# Reshaping an antibody against a Suppressor of forked domain

The target is a Suppressor of forked domain-containing protein from Hexapoda, and this sequence may be just one domain of it.

Target sequence: MTEERLHIDWGNDKLYRTQKLVEKNPYDLESWSLLLREAQTKHISEVRALYEHLIGIFPNASRYWRIYIEHEVNMLADEIQKL

The binder is an antibody Fv, with its VH and VL chains each numbered sequentially rather than by an antibody scheme.

Starting design: VH: QVQLQESGPGLVKPSETLSLTCTVSGGPLKTRINYWGWIRQPPGKGLEWIGSIDYKEITYYNPSLKSRVTISVDTSKNQFSLKMNSMTAADTAVYYCARLQLGISDDENDNLYLMIAYWGQGTLVTVSS VL: QSALTQPPSVSGAPGQRVAISCTGSSANIGAGYDVHWYQQLPRTAPKLLIYGNDKRLSGVPDRFSGSQSGTSASLVITGLQPEDEADYFCQSQEGSLTIQVFGTGTKVTVL

Here is the predicted structure of the unmutated complex.
Amino acid sequence: MTEERLHIDWGNDKLYRTQKLVEKNPYDLESWSLLLREAQTKHISEVRALYEHLIGIFPNASRYWRIYIEHEVNMLADEIQKL
Amino acid sequence: QVQLQESGPGLVKPSETLSLTCTVSGGPLKTRINYWGWIRQPPGKGLEWIGSIDYKEITYYNPSLKSRVTISVDTSKNQFSLKMNSMTAADTAVYYCARLQLGISDDENDNLYLMIAYWGQGTLVTVSS
Amino acid sequence: QSALTQPPSVSGAPGQRVAISCTGSSANIGAGYDVHWYQQLPRTAPKLLIYGNDKRLSGVPDRFSGSQSGTSASLVITGLQPEDEADYFCQSQEGSLTIQVFGTGTKVTVL
Repeated sequence: MTEERLHIDWGNDKLYRTQKLVEKNPYDLESWSLLLREAQTKHISEVRALYEHLIGIFPNASRYWRIYIEHEVNMLADEIQKL
Repeated sequence: QVQLQESGPGLVKPSETLSLTCTVSGGPLKTRINYWGWIRQPPGKGLEWIGSIDYKEITYYNPSLKSRVTISVDTSKNQFSLKMNSMTAADTAVYYCARLQLGISDDENDNLYLMIAYWGQGTLVTVSS
Repeated sequence: QSALTQPPSVSGAPGQRVAISCTGSSANIGAGYDVHWYQQLPRTAPKLLIYGNDKRLSGVPDRFSGSQSGTSASLVITGLQPEDEADYFCQSQEGSLTIQVFGTGTKVTVL
């Protein structure tokens, strides 16, 4: 567990508490599921550190790699549409 | 928004070393899913991958070019670089820097792949006496 | 240099269907490594169009589709439009992530 906390603007007290749960117990998979569902609604730049932390803990979990990878690809398309 | 910009000389004399730098903005250089690479395209011709570097700074080179290519990273400047020795007229091309993004195949094997999500604008390098 | 083989050119009238083949070997596409496709408009850098054999990047028109079978892949453009006139390149890999391999390129001409 890193000494520095992740700084994500969830805008929701439940999600801040949920993040504290995974910081305390990195293997709390239900709490991770909730955070990851919400993370996918945010801009990748706001949540990249969360994904990097997650795959640092679970480097062999292909599902988590897919969530991270797909969010980066979706952001590429969104930037193209905006321009 | 991630952006890539090549910089370096547009003219290189035969037998000399090409040195190009790519400046990355709008995103971190070192993440586990991003590789950084160089691709070139002779005028009117196809694309050729030169090489890549991963977040651990492990390098991967096109076997046909490996003996004269070096790719490196300067994290303090958020840059990566290409050096290519012994340039000839055949090396005249547009040189692109690129972000190669890691992906996972849909099949049961979970094969990993690299796709080129972001390309620089390209810089023409002419090798001429 | 190792390359994936593409036809040098294909052409079609507006509204027609064109297909671009990408033929590899047992070392790349035949080993199960996915194919990605790039569109290069005149005097511009290439851009990613299709990845993972058949996934369109968001914003790419659905008239573009990709497929893979055996040692080959294909990009199909239905309802061909004048703005589709460009060069198209496929890409795969060898040795897992060790070597990136591009196709020879195909010029699509809209008649």

The site is mostly helical and runs roughly from target R48 to E79. It mixes hydrophobic residues (I55, W65, Y68, I69, V73) with charged ones (R48, E52, R66, E70, E72).

All structures here are computed models, and every binding outcome is a prediction drawn from them. Each candidate is built on the incumbent, the best design so far, and compared with it. Binder residues carry a VH or VL label, and unlabelled residues are the target's.

## Candidate 1: VH D106->N

Set against the incumbent, the VH D106->N variant is predicted to bind about the same. In CDR-H3, the aspartate's salt bridge to target R66 becomes a hydrogen bond from asparagine. A neutral polar partner seems to serve as well as a charged one, and the starting design stays.

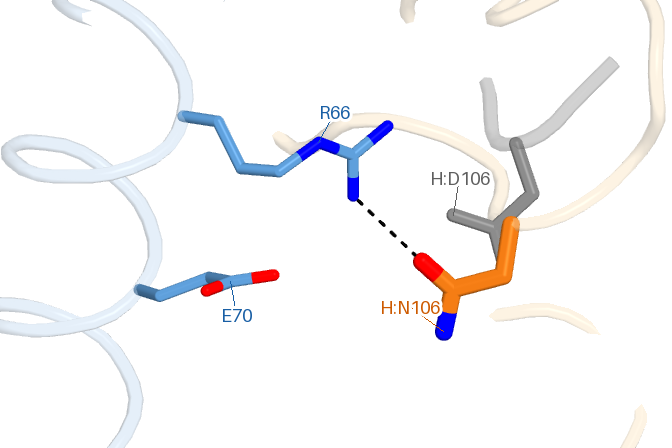
VH D106->N near target R66 and E70, with the old side chain in gray, the new one in orange and target residues in blue. Each close-up shows one of several predicted models, with close polar atoms joined by dashes; only those that persist from model to model count as bonds in the text.

## Candidate 2: VH Q101->Y/G103->W

The VH Q101->Y/G103->W variant is expected to bind about as tightly as the incumbent. Both original CDR-H3 residues only graze the target. The tyrosine now lies against target E72 and hydrogen-bonds to it, while the tryptophan rests on I69. The extra contact brings no clear gain, and neither replacement is kept.

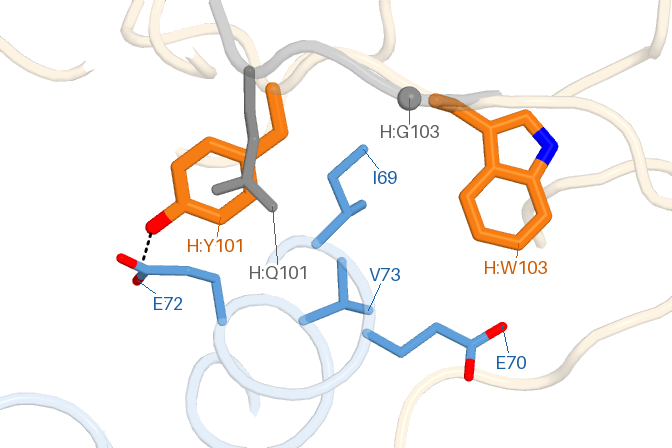
VH Q101->Y/G103->W beside target I69, E70, E72 and V73.

## Candidate 3: VH I104->V

Bearing VH I104->V, the binder has essentially unchanged predicted strength. This CDR-H3 isoleucine touches target W65, R66 and I69. Valine, one carbon smaller, gives up W65 but holds the others, which appears to be enough in this setting. Isoleucine stays.

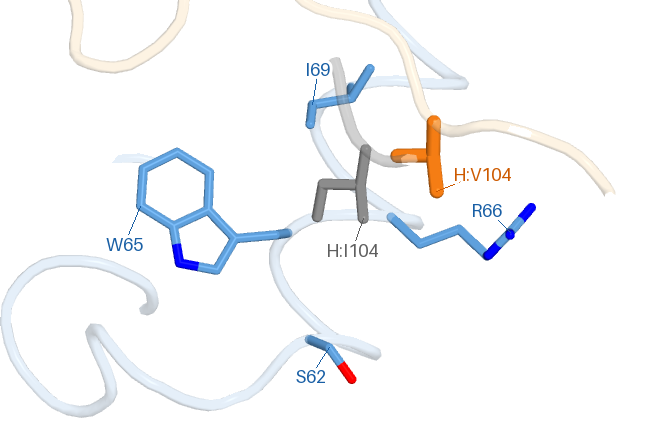
VH I104->V among target S62, W65, R66 and I69.

## Candidate 4: VH Q101->L

Applied to this binder, VH Q101->L is predicted to improve binding. Where glutamine merely brushes target I69, E72 and V73, leucine settles against E72, plausibly along the nonpolar part of its side chain. Elsewhere, VH T31 gains contact with target E52, VH I33 with I69 and VH Y118 with L83, so the benefit may come from a better overall fit. This is the new incumbent.

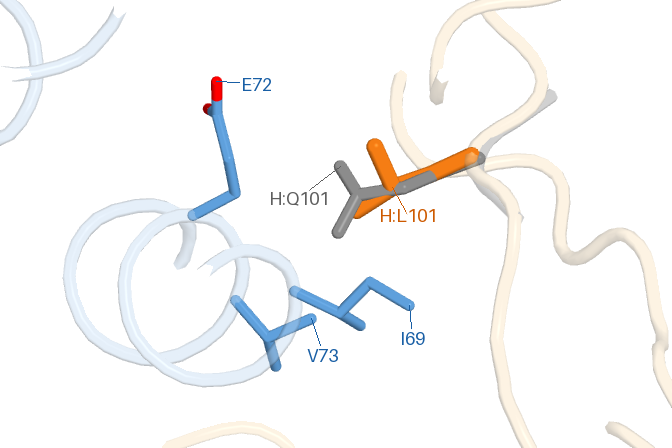
VH Q101->L facing target I69, E72 and V73.

## Candidate 5: VH Y118->M

Next to the incumbent, VH Y118->M comes out as the tighter binder in the model. Tyrosine, at the end of CDR-H3, touches target L76 and L83, whereas methionine touches only L76. A flexible side chain may fit this edge more easily, but the contacts alone do not explain the gain. Methionine is carried forward.

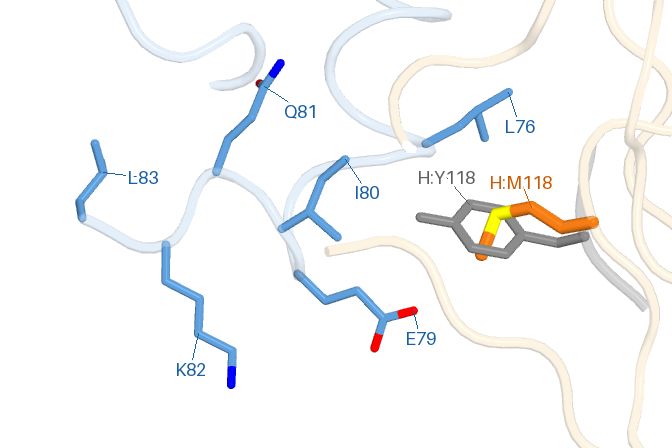
VH Y118->M near target L76, E79 and L83.

## Candidate 6: VH M115->E

The VH M115->E variant is predicted to bind far less tightly than the incumbent. Both side chains make only glancing contact with target V73, so no lost interaction accounts for the drop. A likely cost is putting a carboxylate, which needs water or a polar partner, beside a hydrophobic surface. Methionine remains in this CDR-H3 position.

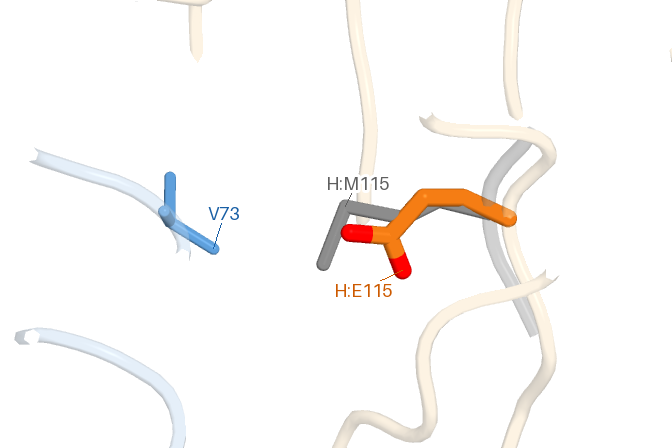
VH M115->E next to target V73.

## Candidate 7: VL G95->S

With VL G95->S, the binder's computed strength is about the same. Neither glycine nor serine at this CDR-L3 position makes lasting contact with the target, which fits the lack of effect. The incumbent stands.

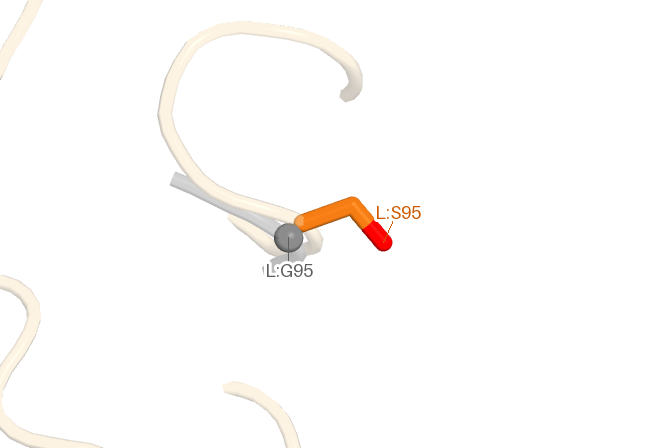
VL G95->S, with no target residue close enough to draw.

## Candidate 8: VH K30->R/R32->Q

Together, VH K30->R/R32->Q are predicted to be neutral for binding. In CDR-H1, VH position 30 stays clear of the target either way. Glutamine at VH 32 trades the salt bridge with target E52 for hydrogen bonds to that residue's side chain and backbone, while keeping contact with I55 and W65. Those bonds may make up for the missing charge. The pair is not adopted.

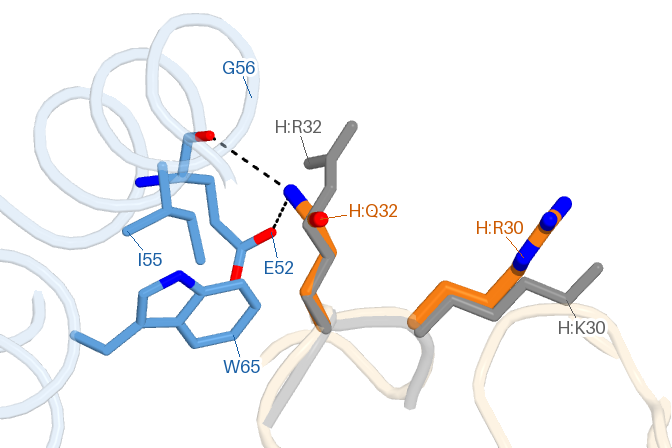
VH K30->R/R32->Q with target E52, I55, G56 and W65.

## Candidate 9: VH I104->V

Tried on the present incumbent, VH I104->V gives weaker predicted binding. Isoleucine now contacts target S62, W65, R66 and I69, and valine retains only R66, including a backbone hydrogen bond. In candidate 3, valine still reached I69, so the same trim seems to cost more in this background. Isoleucine stays.

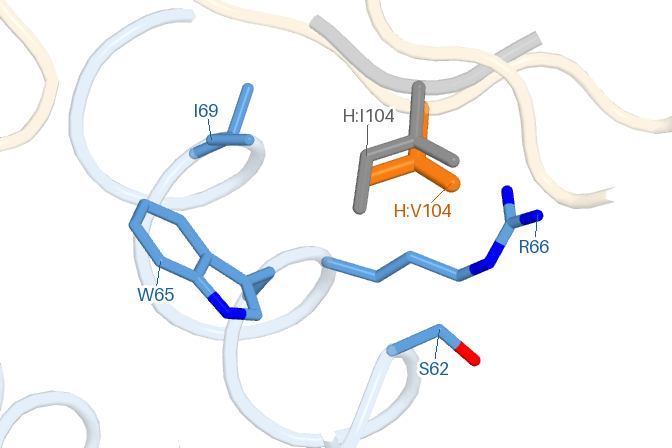
VH I104->V set against target S62, W65, R66 and I69.

## Candidate 10: VH T31->E

The VH T31->E variant is modelled as binding about as tightly as the incumbent. Threonine in CDR-H1 rests on target E52. Glutamate keeps that contact and adds a salt bridge to R48, but it also brings negative charge close to E52 and E72. Attraction and repulsion may cancel, and threonine is retained.

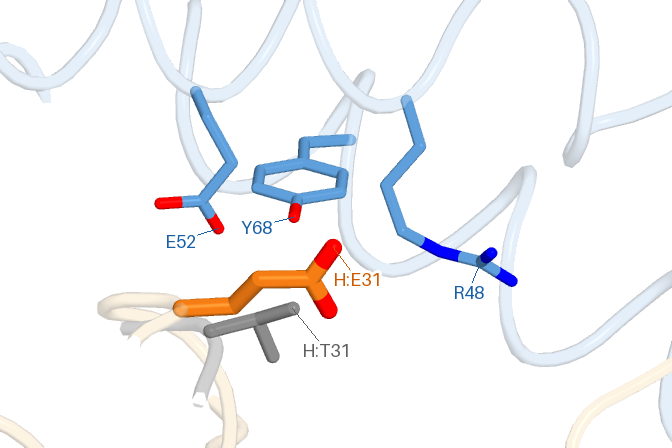
VH T31->E near target R48, E52 and Y68.

## Candidate 11: VH L102->E / VL S58->R

Bearing VH L102->E / VL S58->R, the binder is expected to bind less strongly. In CDR-L2, arginine replaces a serine that hardly meets the target, forming a salt bridge with D78 and a hydrogen bond to the N74 backbone. In CDR-H3, however, glutamate only skims target W65, where leucine sat firmly. VH R32 also loses W65, VH I33 loses I69 and VH L101 loses E72.

The loosened packing probably outweighs the new polar contacts, though the two effects cannot be separated. Both replacements are dropped.

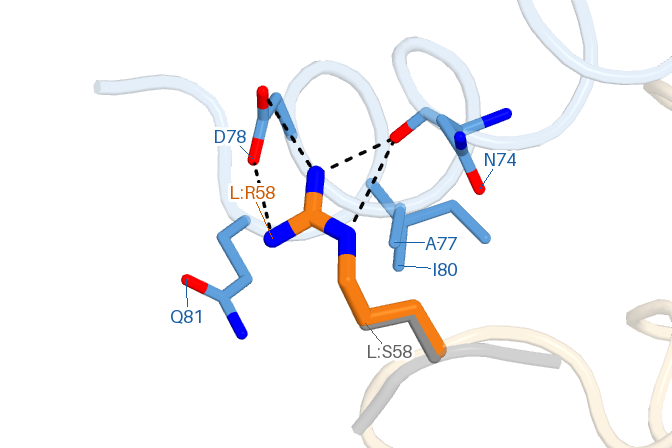
VL S58->R beside target N74, A77 and D78.

## Candidate 12: VH L102->K / VL K55->Y

In this binder, VH L102->K / VL K55->Y is predicted to benefit binding. Lysine preserves leucine's contact with target W65, perhaps because its long hydrocarbon stem suits an aromatic ring. In CDR-L2, tyrosine lies against target R66 and hydrogen-bonds to it, where the old lysine had no regular contact.

The antibody also repositions. VH I33 gains a backbone hydrogen bond to target E52 and VH I104 reaches N60, while VH I33 and VH L101 leave E72. Neither replacement can be credited alone, and both enter the incumbent.

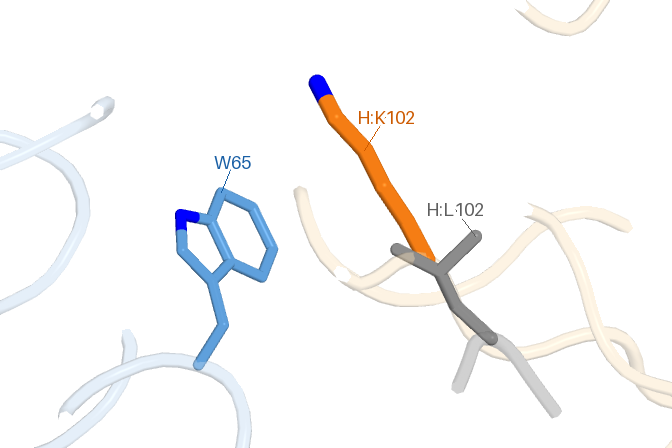
VH L102->K against target W65.

## Candidate 13: VH R32->I/L101->F

Compared with the incumbent, VH R32->I/L101->F is predicted to bind much more weakly. Isoleucine keeps the backbone hydrogen bond to target E52 but offers no polar side chain in place of the salt bridge. Phenylalanine extends leucine's contact with I69 to E72 and V73.

Meanwhile, VH I33 and VH D106 lose their hydrogen bonds to target E52 and S62, and VH Y113 leaves I69. Poorer bonding around E52, crowding by the ring, or both could be responsible. The incumbent holds.

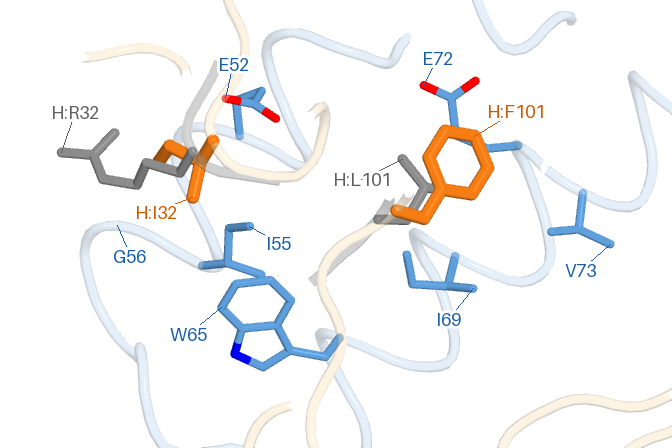
VH R32->I/L101->F with target E52, I55, W65, I69, E72 and V73.

## Candidate 14: VH R32->Q/D110->G

The VH R32->Q/D110->G variant is computed to bind more tightly than the incumbent. Glutamine again swaps the salt bridge for hydrogen bonds to target E52 and stays against I55. VH position 110 has no persistent target contact before or after, although glycine could let CDR-H3 adopt a better shape. The same glutamine was part of a neutral pair in candidate 8, so the source of the gain is uncertain. Both are carried forward.

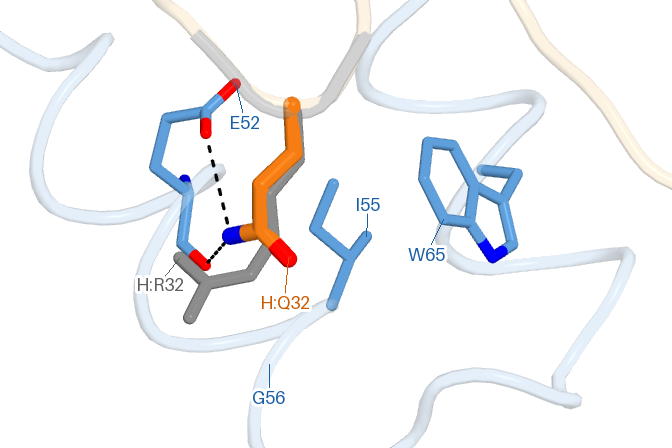
VH R32->Q near target E52, I55, G56 and W65.

## Candidate 15: VH L112->P

Carrying VH L112->P, the binder is predicted to bind more strongly. Neither residue holds a contact with the target, yet VH I104 and VH D106, in the same loop, gain backbone hydrogen bonds to target S62. Proline restricts the backbone and may steady CDR-H3 in a shape that allows those bonds. It joins the incumbent.

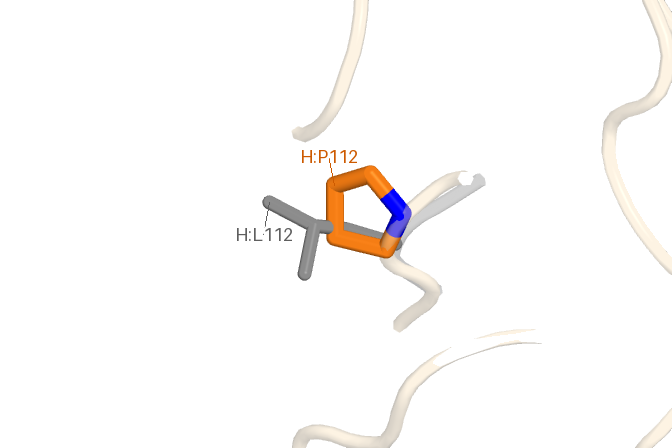
VH L112->P, with no target residue near enough to show.

## What this target wants from a binder

The best design overall is candidate 15, which combines VH R32->Q/Q101->L/L102->K/D110->G/L112->P/Y118->M with VL K55->Y. Its predicted binding is far better than the starting design's, and its interface is modelled with confidence.

Final design: VH: QVQLQESGPGLVKPSETLSLTCTVSGGPLKTQINYWGWIRQPPGKGLEWIGSIDYKEITYYNPSLKSRVTISVDTSKNQFSLKMNSMTAADTAVYYCARLLKGISDDENGNPYLMIAMWGQGTLVTVSS VL: QSALTQPPSVSGAPGQRVAISCTGSSANIGAGYDVHWYQQLPRTAPKLLIYGNDYRLSGVPDRFSGSQSGTSASLVITGLQPEDEADYFCQSQEGSLTIQVFGTGTKVTVL

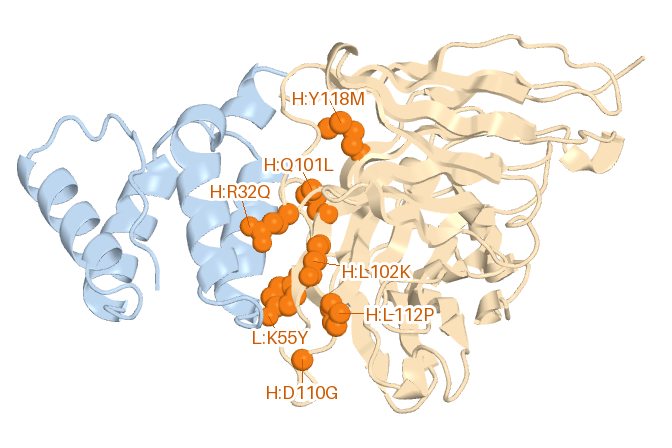
The final complex, with the target in pale blue, the binder in pale orange and side chains that differ from the start as orange spheres.

The predictions favor covering target W65, Y68, I69 and V73 with hydrocarbon. VH I33, VH I104 and the long side chain of VH K102 meet W65, and VH I33 also reaches Y68 and I69. VH Y113 and VH M115 add to the cover on I69, and VL L57 takes V73. Leucine is the favored choice among those tried at VH 101, although it has no firm contact in the final model.

Around that patch, the models favor hydrogen bonding. Target E52 is held by VH Q32 and the backbone of VH I33, and S62 by the CDR-H3 backbone. The tyrosines VL Y55 and VL Y51 both pack and bond, at R66 and E70 respectively, while VH R99 forms a salt bridge with E72. Residues that do not touch the target matter too, with proline at VH 112 apparently helping to shape the loop.

The predictions argue most clearly against glutamate at VH 115 and, once the interface has changed around it, against shortening VH I104. With less certainty, since they come from paired replacements, they also disfavor an acid at VH 102 and the combination of isoleucine at VH 32 with phenylalanine at VH 101. Neither added bulk nor a new salt bridge is enough to ensure better predicted binding.